# Designing a minibinder for a Polyangium TIR domain protein

The target is a Toll/interleukin-1 receptor domain-containing protein from Polyangium.

Target sequence: MNAPLDIFISYSHTDEAYRVELEKHLSLLRRSGAIRSWHDRQIGAGDEWKRAIDGNLNQAAIILLLVSADFVASEYCYDIELKRAMERRAAGEAVVIPIILRQCDGWQNTPFGAVQALPRDGKPIKSWADPDEAWTDVARGIRRVVEKLRAP

Starting binder sequence: SLSPAEREANRLLSKIIELLKKGLKSPENVKAFLALVKKFKVAIEKAKKEARSKESKKLAKNFSPLYKHIDDIAKRRQ

All structures and binding outcomes described here are computed predictions, not measurements.

## 1. What happens with N to Q at position 10 and L to A at position 66?

The design is predicted to bind more weakly than the starting binder, which remains the reference for comparison. In the binder's first helix, N10 hydrogen-bonds to the backbone of target W49, whereas Q10 only grazes W49 and K50. In the third helix, L66 rests against target R84, but A66 meets I53 as the binder shifts. Binder N62, P65 and H69 lose packing too. Either replacement could be responsible.

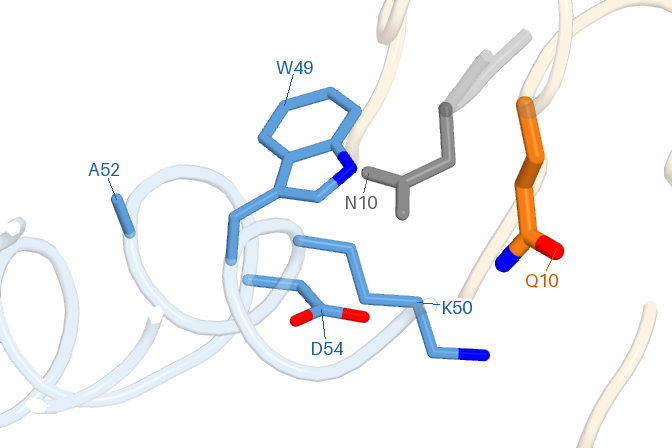
N to Q at position 10, with the old side chain in gray, the new one in orange, and target W49, K50, A52 and D54 in blue. In every panel, a dashed line is a polar contact in that particular model; some don't hold up in repeat predictions, and the text doesn't count them.

## 2. What follows from I to V at position 17, L to R at position 20 and R to K at position 77?

Together they are predicted to be severely damaging, and none is kept. In the reference, binder I17 and L20 lie against target Y76, while R77 forms a salt bridge with target E75. The new design cannot be placed reliably on the target. Less hydrophobic cover for the Y76 ring is a plausible cause, but no replacement is tested alone.

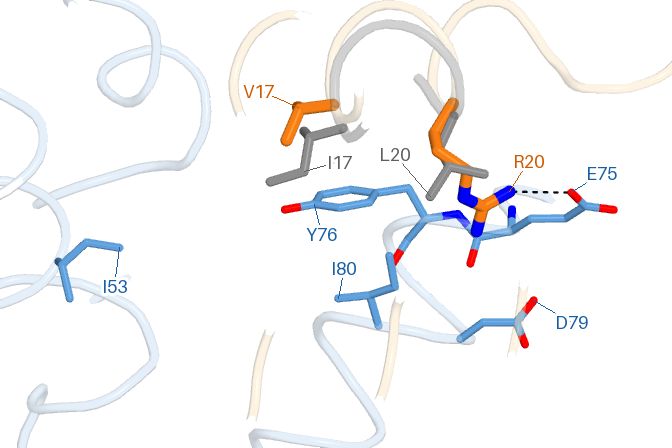
L to R at position 20 and I to V at position 17, with target I53, E75, Y76, D79 and I80.

## 3. How does the binder fare with F to M at position 63 and L to M at position 66?

It is predicted to bind more tightly and becomes the reference. On the third helix, F63 only brushes target D54, whereas M63 packs against I53. Binder M66 keeps the contact with target R84 and also reaches L57 and I80. Elsewhere, binder L13 meets target A52 and binder L59 meets target D54. Flexible methionines may fit this largely hydrophobic surface more easily, though the gain belongs to the pair.

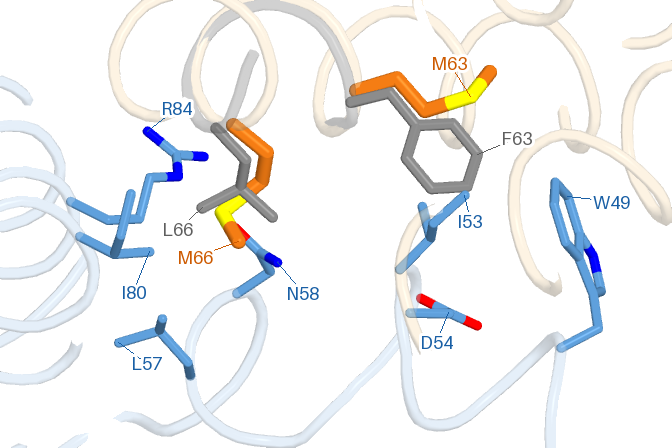
L to M at position 66 and F to M at position 63, with target residues including I53, L57, I80 and R84.

## 4. What does K to P at position 21 do?

Binding is predicted to be far weaker, so K21 stays. This binder lysine lies against target Y76, and with proline no dependable bound arrangement emerges. Proline lacks both the long side chain and the backbone hydrogen used in helical bonding, so it may remove the contact and distort the first helix.

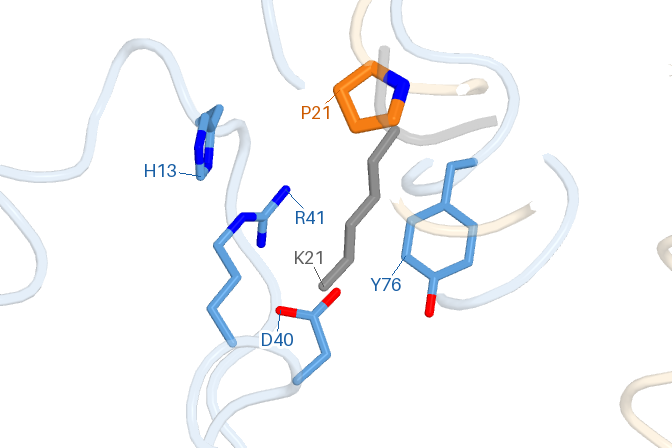
K to P at position 21, with target H13, D40, R41 and Y76.

## 5. What does P to A at position 65 do?

The replacement is predicted to be advantageous and joins the reference. Binder A65 touches target R84, as the proline does. Binder K68 gains a salt bridge to target E87 and binder H69 gains contact with R84, while binder L13 and L59 lose their recent packing. Since position 65 keeps its partner, the benefit may come from a more regular third helix.

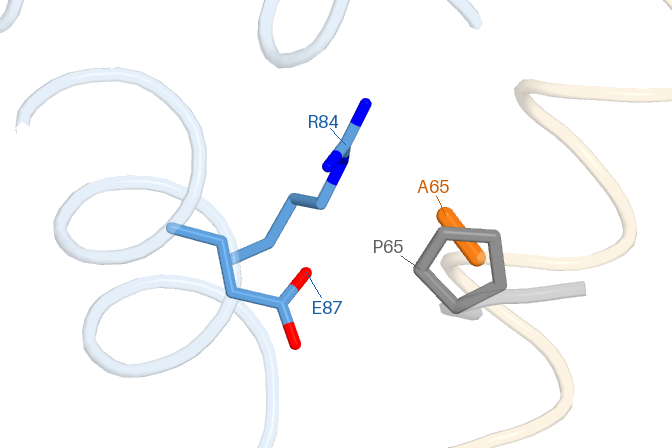
P to A at position 65, with target R84 and E87.

## 6. What comes of L to N at position 59, N to Q at position 62 and M to Q at position 66?

This design is predicted to bind much more weakly and is set aside. Binder position 59 loses its slight touch on target R51, and position 62 gives up packing with N58 and a hydrogen bond to R84. Where M66 lies against target L57, I80 and R84, Q66 merely skims R51 and I53. The binder shifts, and its A65, K68 and H69 lose contacts. Making this helical face more polar may contribute.

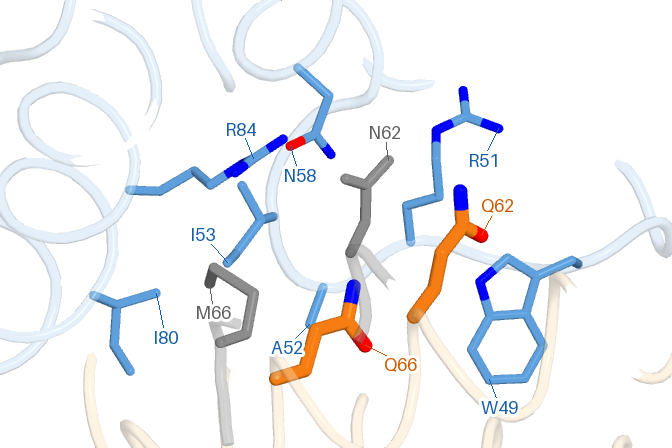
M to Q at position 66 and N to Q at position 62, with target residues including R51, I53, N58, I80 and R84.

## 7. What is the effect of L to Y at position 13, L to D at position 24 and H to L at position 69?

The combination is predicted to bind more tightly, and all three replacements are carried forward. Binder L13 hardly reaches target D54, but Y13 settles against A52 and I53 in a target loop. Binder D24, itself in a loop, loses a faint contact with target E75. Binder L69 still packs against target K83 and R84, without the histidine's I80 contact or hydrogen bond to E87.

Target I53 also gains a backbone hydrogen bond from binder N10 and packing from binder F40. Binder L20 reaches target I80, although binder M66, K68 and I70 lose contacts. Closer enclosure of I53 may outweigh those losses, but the individual contributions are unknown.

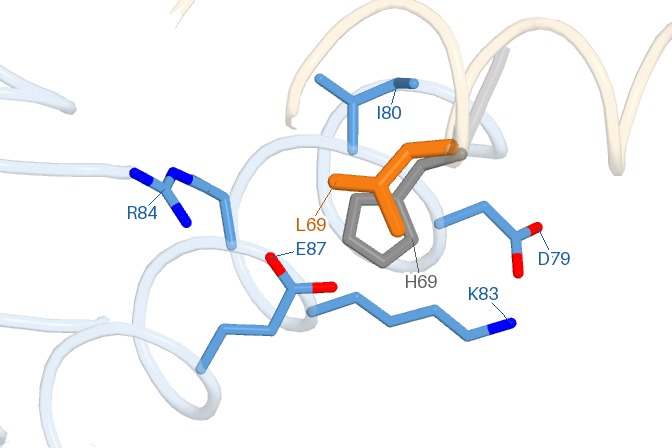
H to L at position 69, with target D79, I80, K83, R84 and E87.

## 8. How do K to Y at position 25 and L to D at position 69 affect binding?

The pair is predicted to be highly damaging and is dropped. In the binder loop, Y25 hydrogen-bonds to target E75, which K25 only grazes. Binder D69 and D72 form salt bridges with target K83, but D69 loses the packing against R84 and sits near the negative E87. Repulsion and lost hydrophobic contact may cost more than the new bonds return, though Y25 could share the blame.

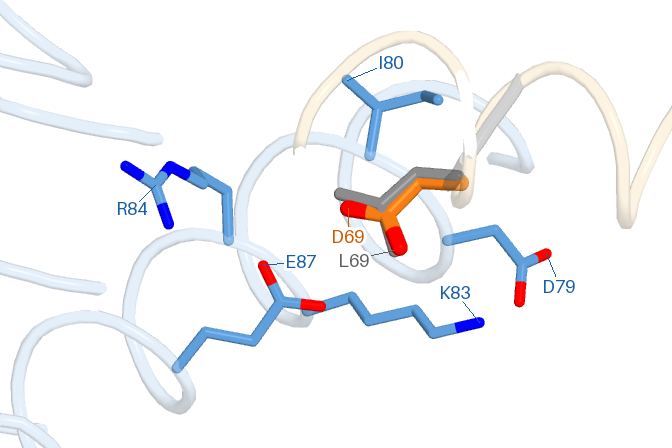
L to D at position 69, with target D79, I80, K83, R84 and E87.

## 9. What happens with R to L at position 77?

It is predicted to be tolerated, with little change in binding, and the reference keeps R77. The arginine's salt bridge to target E75 disappears, and leucine finds no lasting partner. Binder K25 pairs with E75 instead, which may compensate.

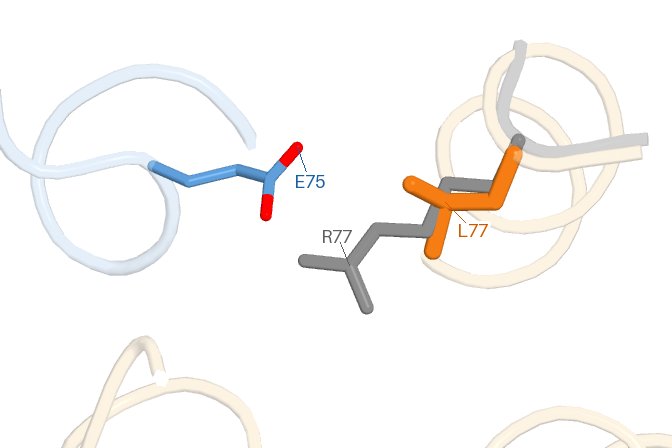
R to L at position 77, with target E75.

## 10. What follows from Y to E at position 13 and L to F at position 69?

Much weaker binding is predicted, so the reference stands. Binder E13 loses the tyrosine's hold on target A52 and I53. The binder moves, its N10 and F40 part from I53, and its K58 loses a hydrogen bond to target Q59. Binder F69 adds target I80 and E87 to the leucine's contacts, and binder M66 and K68 regain partners. These gains apparently cannot offset the losses around I53, although either replacement might drive the shift.

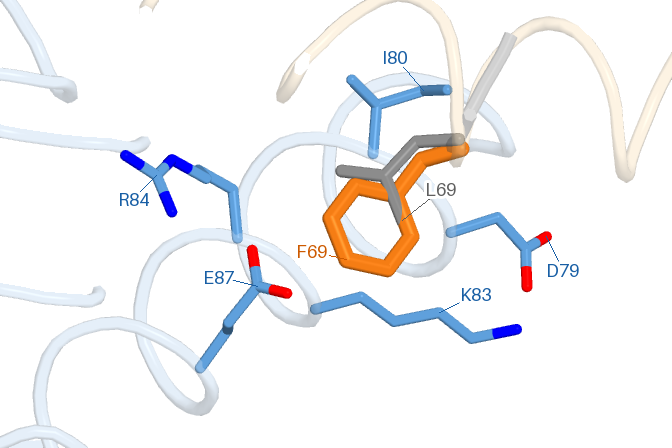
L to F at position 69, with target D79, I80, K83, R84 and E87.

## 11. How does K to R at position 25 fare?

Predicted binding is about the same, and the replacement is not adopted. Binder R25 turns the lysine's glancing contact with target E75 into a salt bridge. That may add little because binder R76 and R77 already pair with this glutamate.

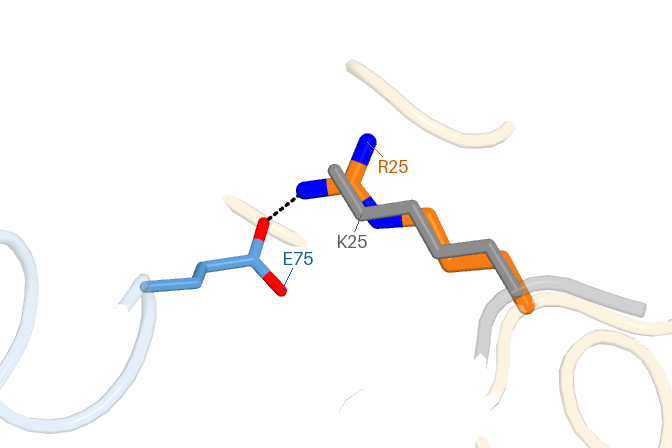
K to R at position 25, with target E75.

## 12. What is the effect of L to M at position 69?

The design is predicted to bind more weakly, so L69 remains. Binder M69 keeps the packing with target K83 and R84 and extends to E87, while binder D72 gains a salt bridge to K83. However, binder L20 loses contact with target Y76. The local contacts do not explain the decline, though that distant loss may contribute.

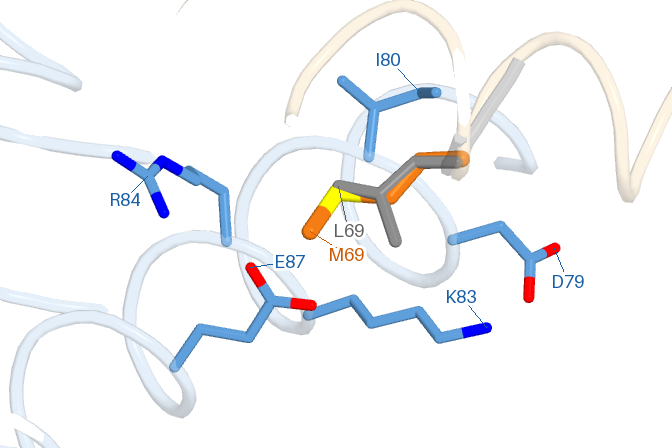
L to M at position 69, with target D79, I80, K83, R84 and E87.

## 13. What comes of L to D at position 20 and N to E at position 62?

These replacements are predicted to be strongly damaging, and both are discarded. In the reference, binder L20 lies against target Y76 and I80, while N62 hydrogen-bonds to target D54 and R84 and touches N58. The altered binder has no trustworthy placement. Aspartate probably suits the hydrophobic patch poorly, and glutamate might repel D54, but the two effects cannot be separated.

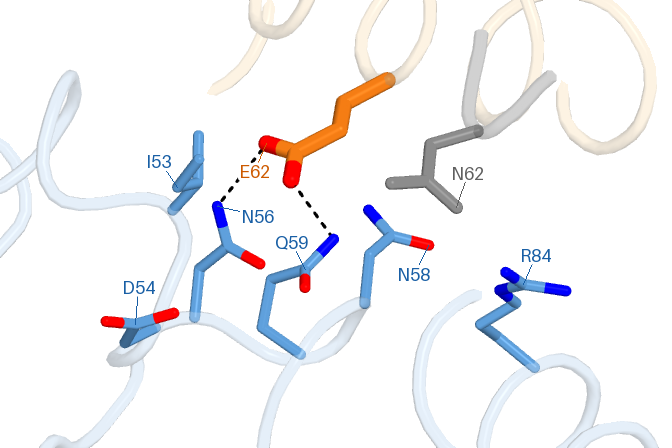
N to E at position 62, with target residues including D54, N58, Q59 and R84.

## 14. What does R to K at position 76 do?

Lysine is predicted to be tolerated without a clear gain, leaving the reference as it is. Binder R76 forms salt bridges with target E75 and D79 while lying near the positive K83. K76 loses the bridges and stays near that like charge, which suggests that these bridges contribute little overall.

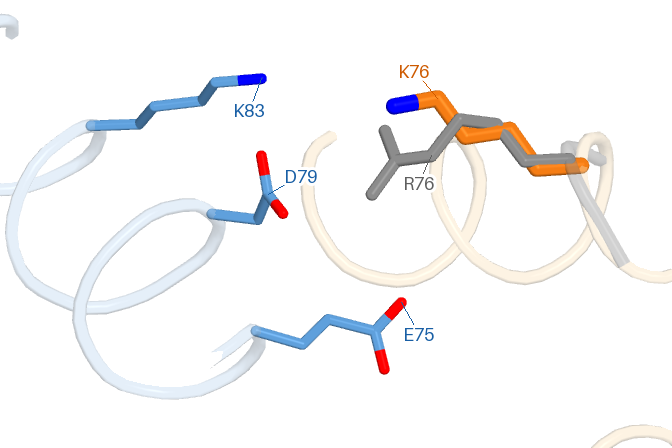
R to K at position 76, with target E75, D79 and K83.

## 15. What happens with A to G at position 65?

The replacement is predicted to be damaging, and A65 is retained. Without the methyl group, this binder position no longer rests on target R84, and a new salt bridge from binder K25 to target E75 does not make up the difference. Alanine may outperform both glycine and proline because it offers contact while also favoring a helix.

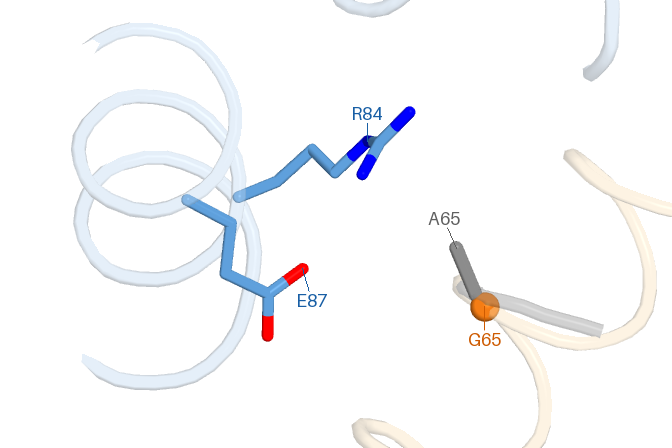
A to G at position 65, with target R84 and E87.

## 16. How do R to A at position 11 and N to D at position 62 affect binding?

They leave predicted binding essentially unchanged and are not carried forward. Neither residue at binder position 11 holds a target contact. Binder D62 still touches target N58 and trades the asparagine's hydrogen bonds to D54 and R84 for a salt bridge with R84. Binder L2 gains packing with target E48, W49 and A52, while binder Y13, L20 and K58 lose contacts, so gains and losses may cancel.

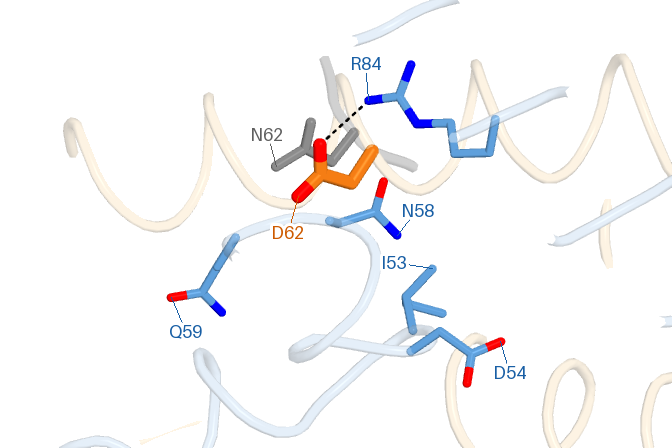
N to D at position 62, with target I53, D54, N58, Q59 and R84.

## 17. How does K to D at position 25 fare?

Weaker binding is predicted, and the reference keeps its lysine. Binder D25 places a negative charge near target E75, which K25 lightly touches. Binder L20 also loses target Y76, and binder N62 loses its hydrogen bond to target D54. Since arginine is tolerated here, charge repulsion is a reasonable explanation.

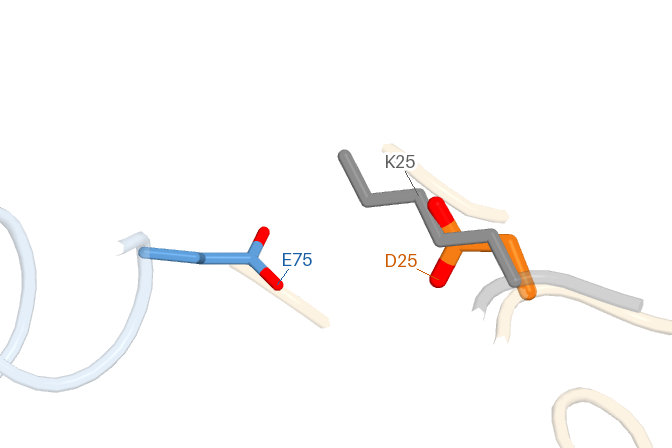
K to D at position 25, with target E75.

## 18. What is the effect of R to Y at position 11?

The design is predicted to bind about as tightly as the reference, which stays in place. Neither side chain at this first-helix position engages the target consistently, which probably explains the tolerance. Binder K58 loses its hydrogen bond to target Q59 at no evident cost.

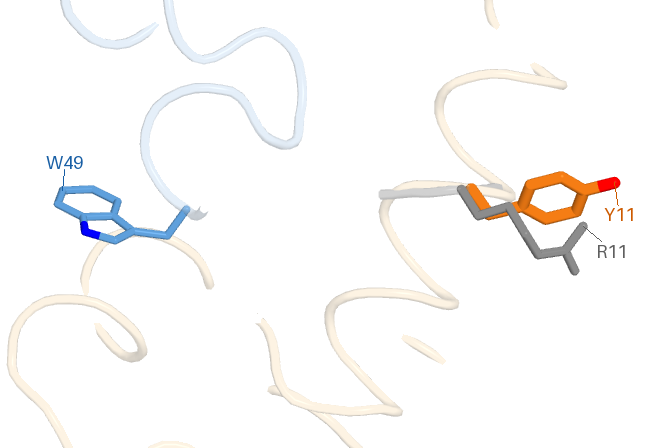
R to Y at position 11, with target W49.

## 19. What follows from I to Y at position 17, K to H at position 61 and M to Y at position 66?

The binder is predicted to bind far more weakly, and the replacements are rejected. Binder Y17 keeps the contact with target Y76, but H61 loses the lysine's salt bridge to target E93. Binder Y66 leaves target R84 for I53, L57, N58 and I80, hydrogen-bonding to N58. Binder Y13 and K21 gain contacts, while L20 loses target I80 and K58 loses target Q59. The bulky rings may disturb the fit, but the contacts point to no single cause.

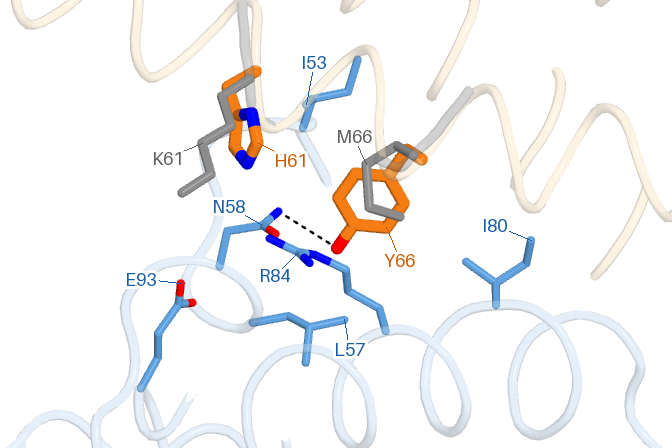
M to Y at position 66 and K to H at position 61, with target I53, L57, N58, I80, R84 and E93.

## Which design comes out best?

Design 7 does, and it is predicted to bind much more tightly than the starting binder, with a confidently modelled interface. It carries M63 and M66 from design 3, A65 from design 5, and its own Y13, D24 and L69.

Final binder sequence: SLSPAEREANRLYSKIIELLKKGDKSPENVKAFLALVKKFKVAIEKAKKEARSKESKKLAKNMSAMYKLIDDIAKRRQ

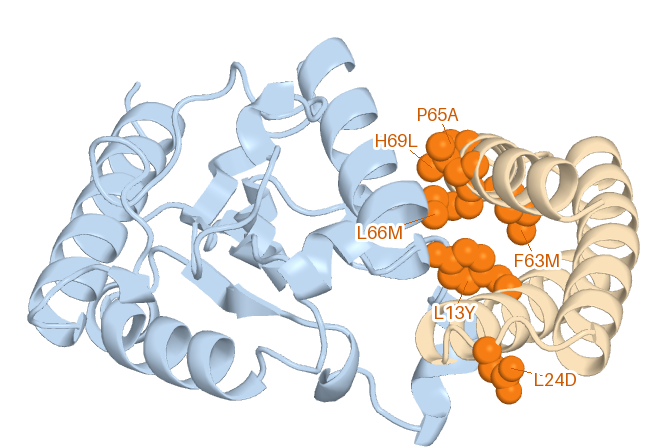
The whole final complex, with the target in pale blue, the binder in pale orange, and side chains that differ from the start as orange spheres.

## What does this target want from a binder?

The predictions favor hydrophobic packing in three areas. Around target I53, the binder uses aromatic Y13 and F40, nonpolar L59 and M63, and a hydrogen bond from N10 to the target backbone. At target Y76 and I80, it uses aliphatic I17, L20 and I73, along with the long side chain of K21. Against target K83 and R84, the favored arrangement has small, helix-forming A65, flexible M66 and L69, with a short polar residue at 62. Single replacements support alanine at 65 and leucine over methionine at 69, while most other preferences rest on combined replacements or modelled contacts.

The predictions are more forgiving at binder position 11 and toward individual salt bridges from positions 76 and 77. They disfavor proline at 21 or 65, glycine at 65, and aspartate at 25 beside target E75. Combinations that put charge at binder positions 13, 20 or 69, or alanine, glutamine or tyrosine at 66, also fare poorly. Extra contacts alone do not ensure tighter predicted binding, so the favored course is to preserve packing in all three areas together.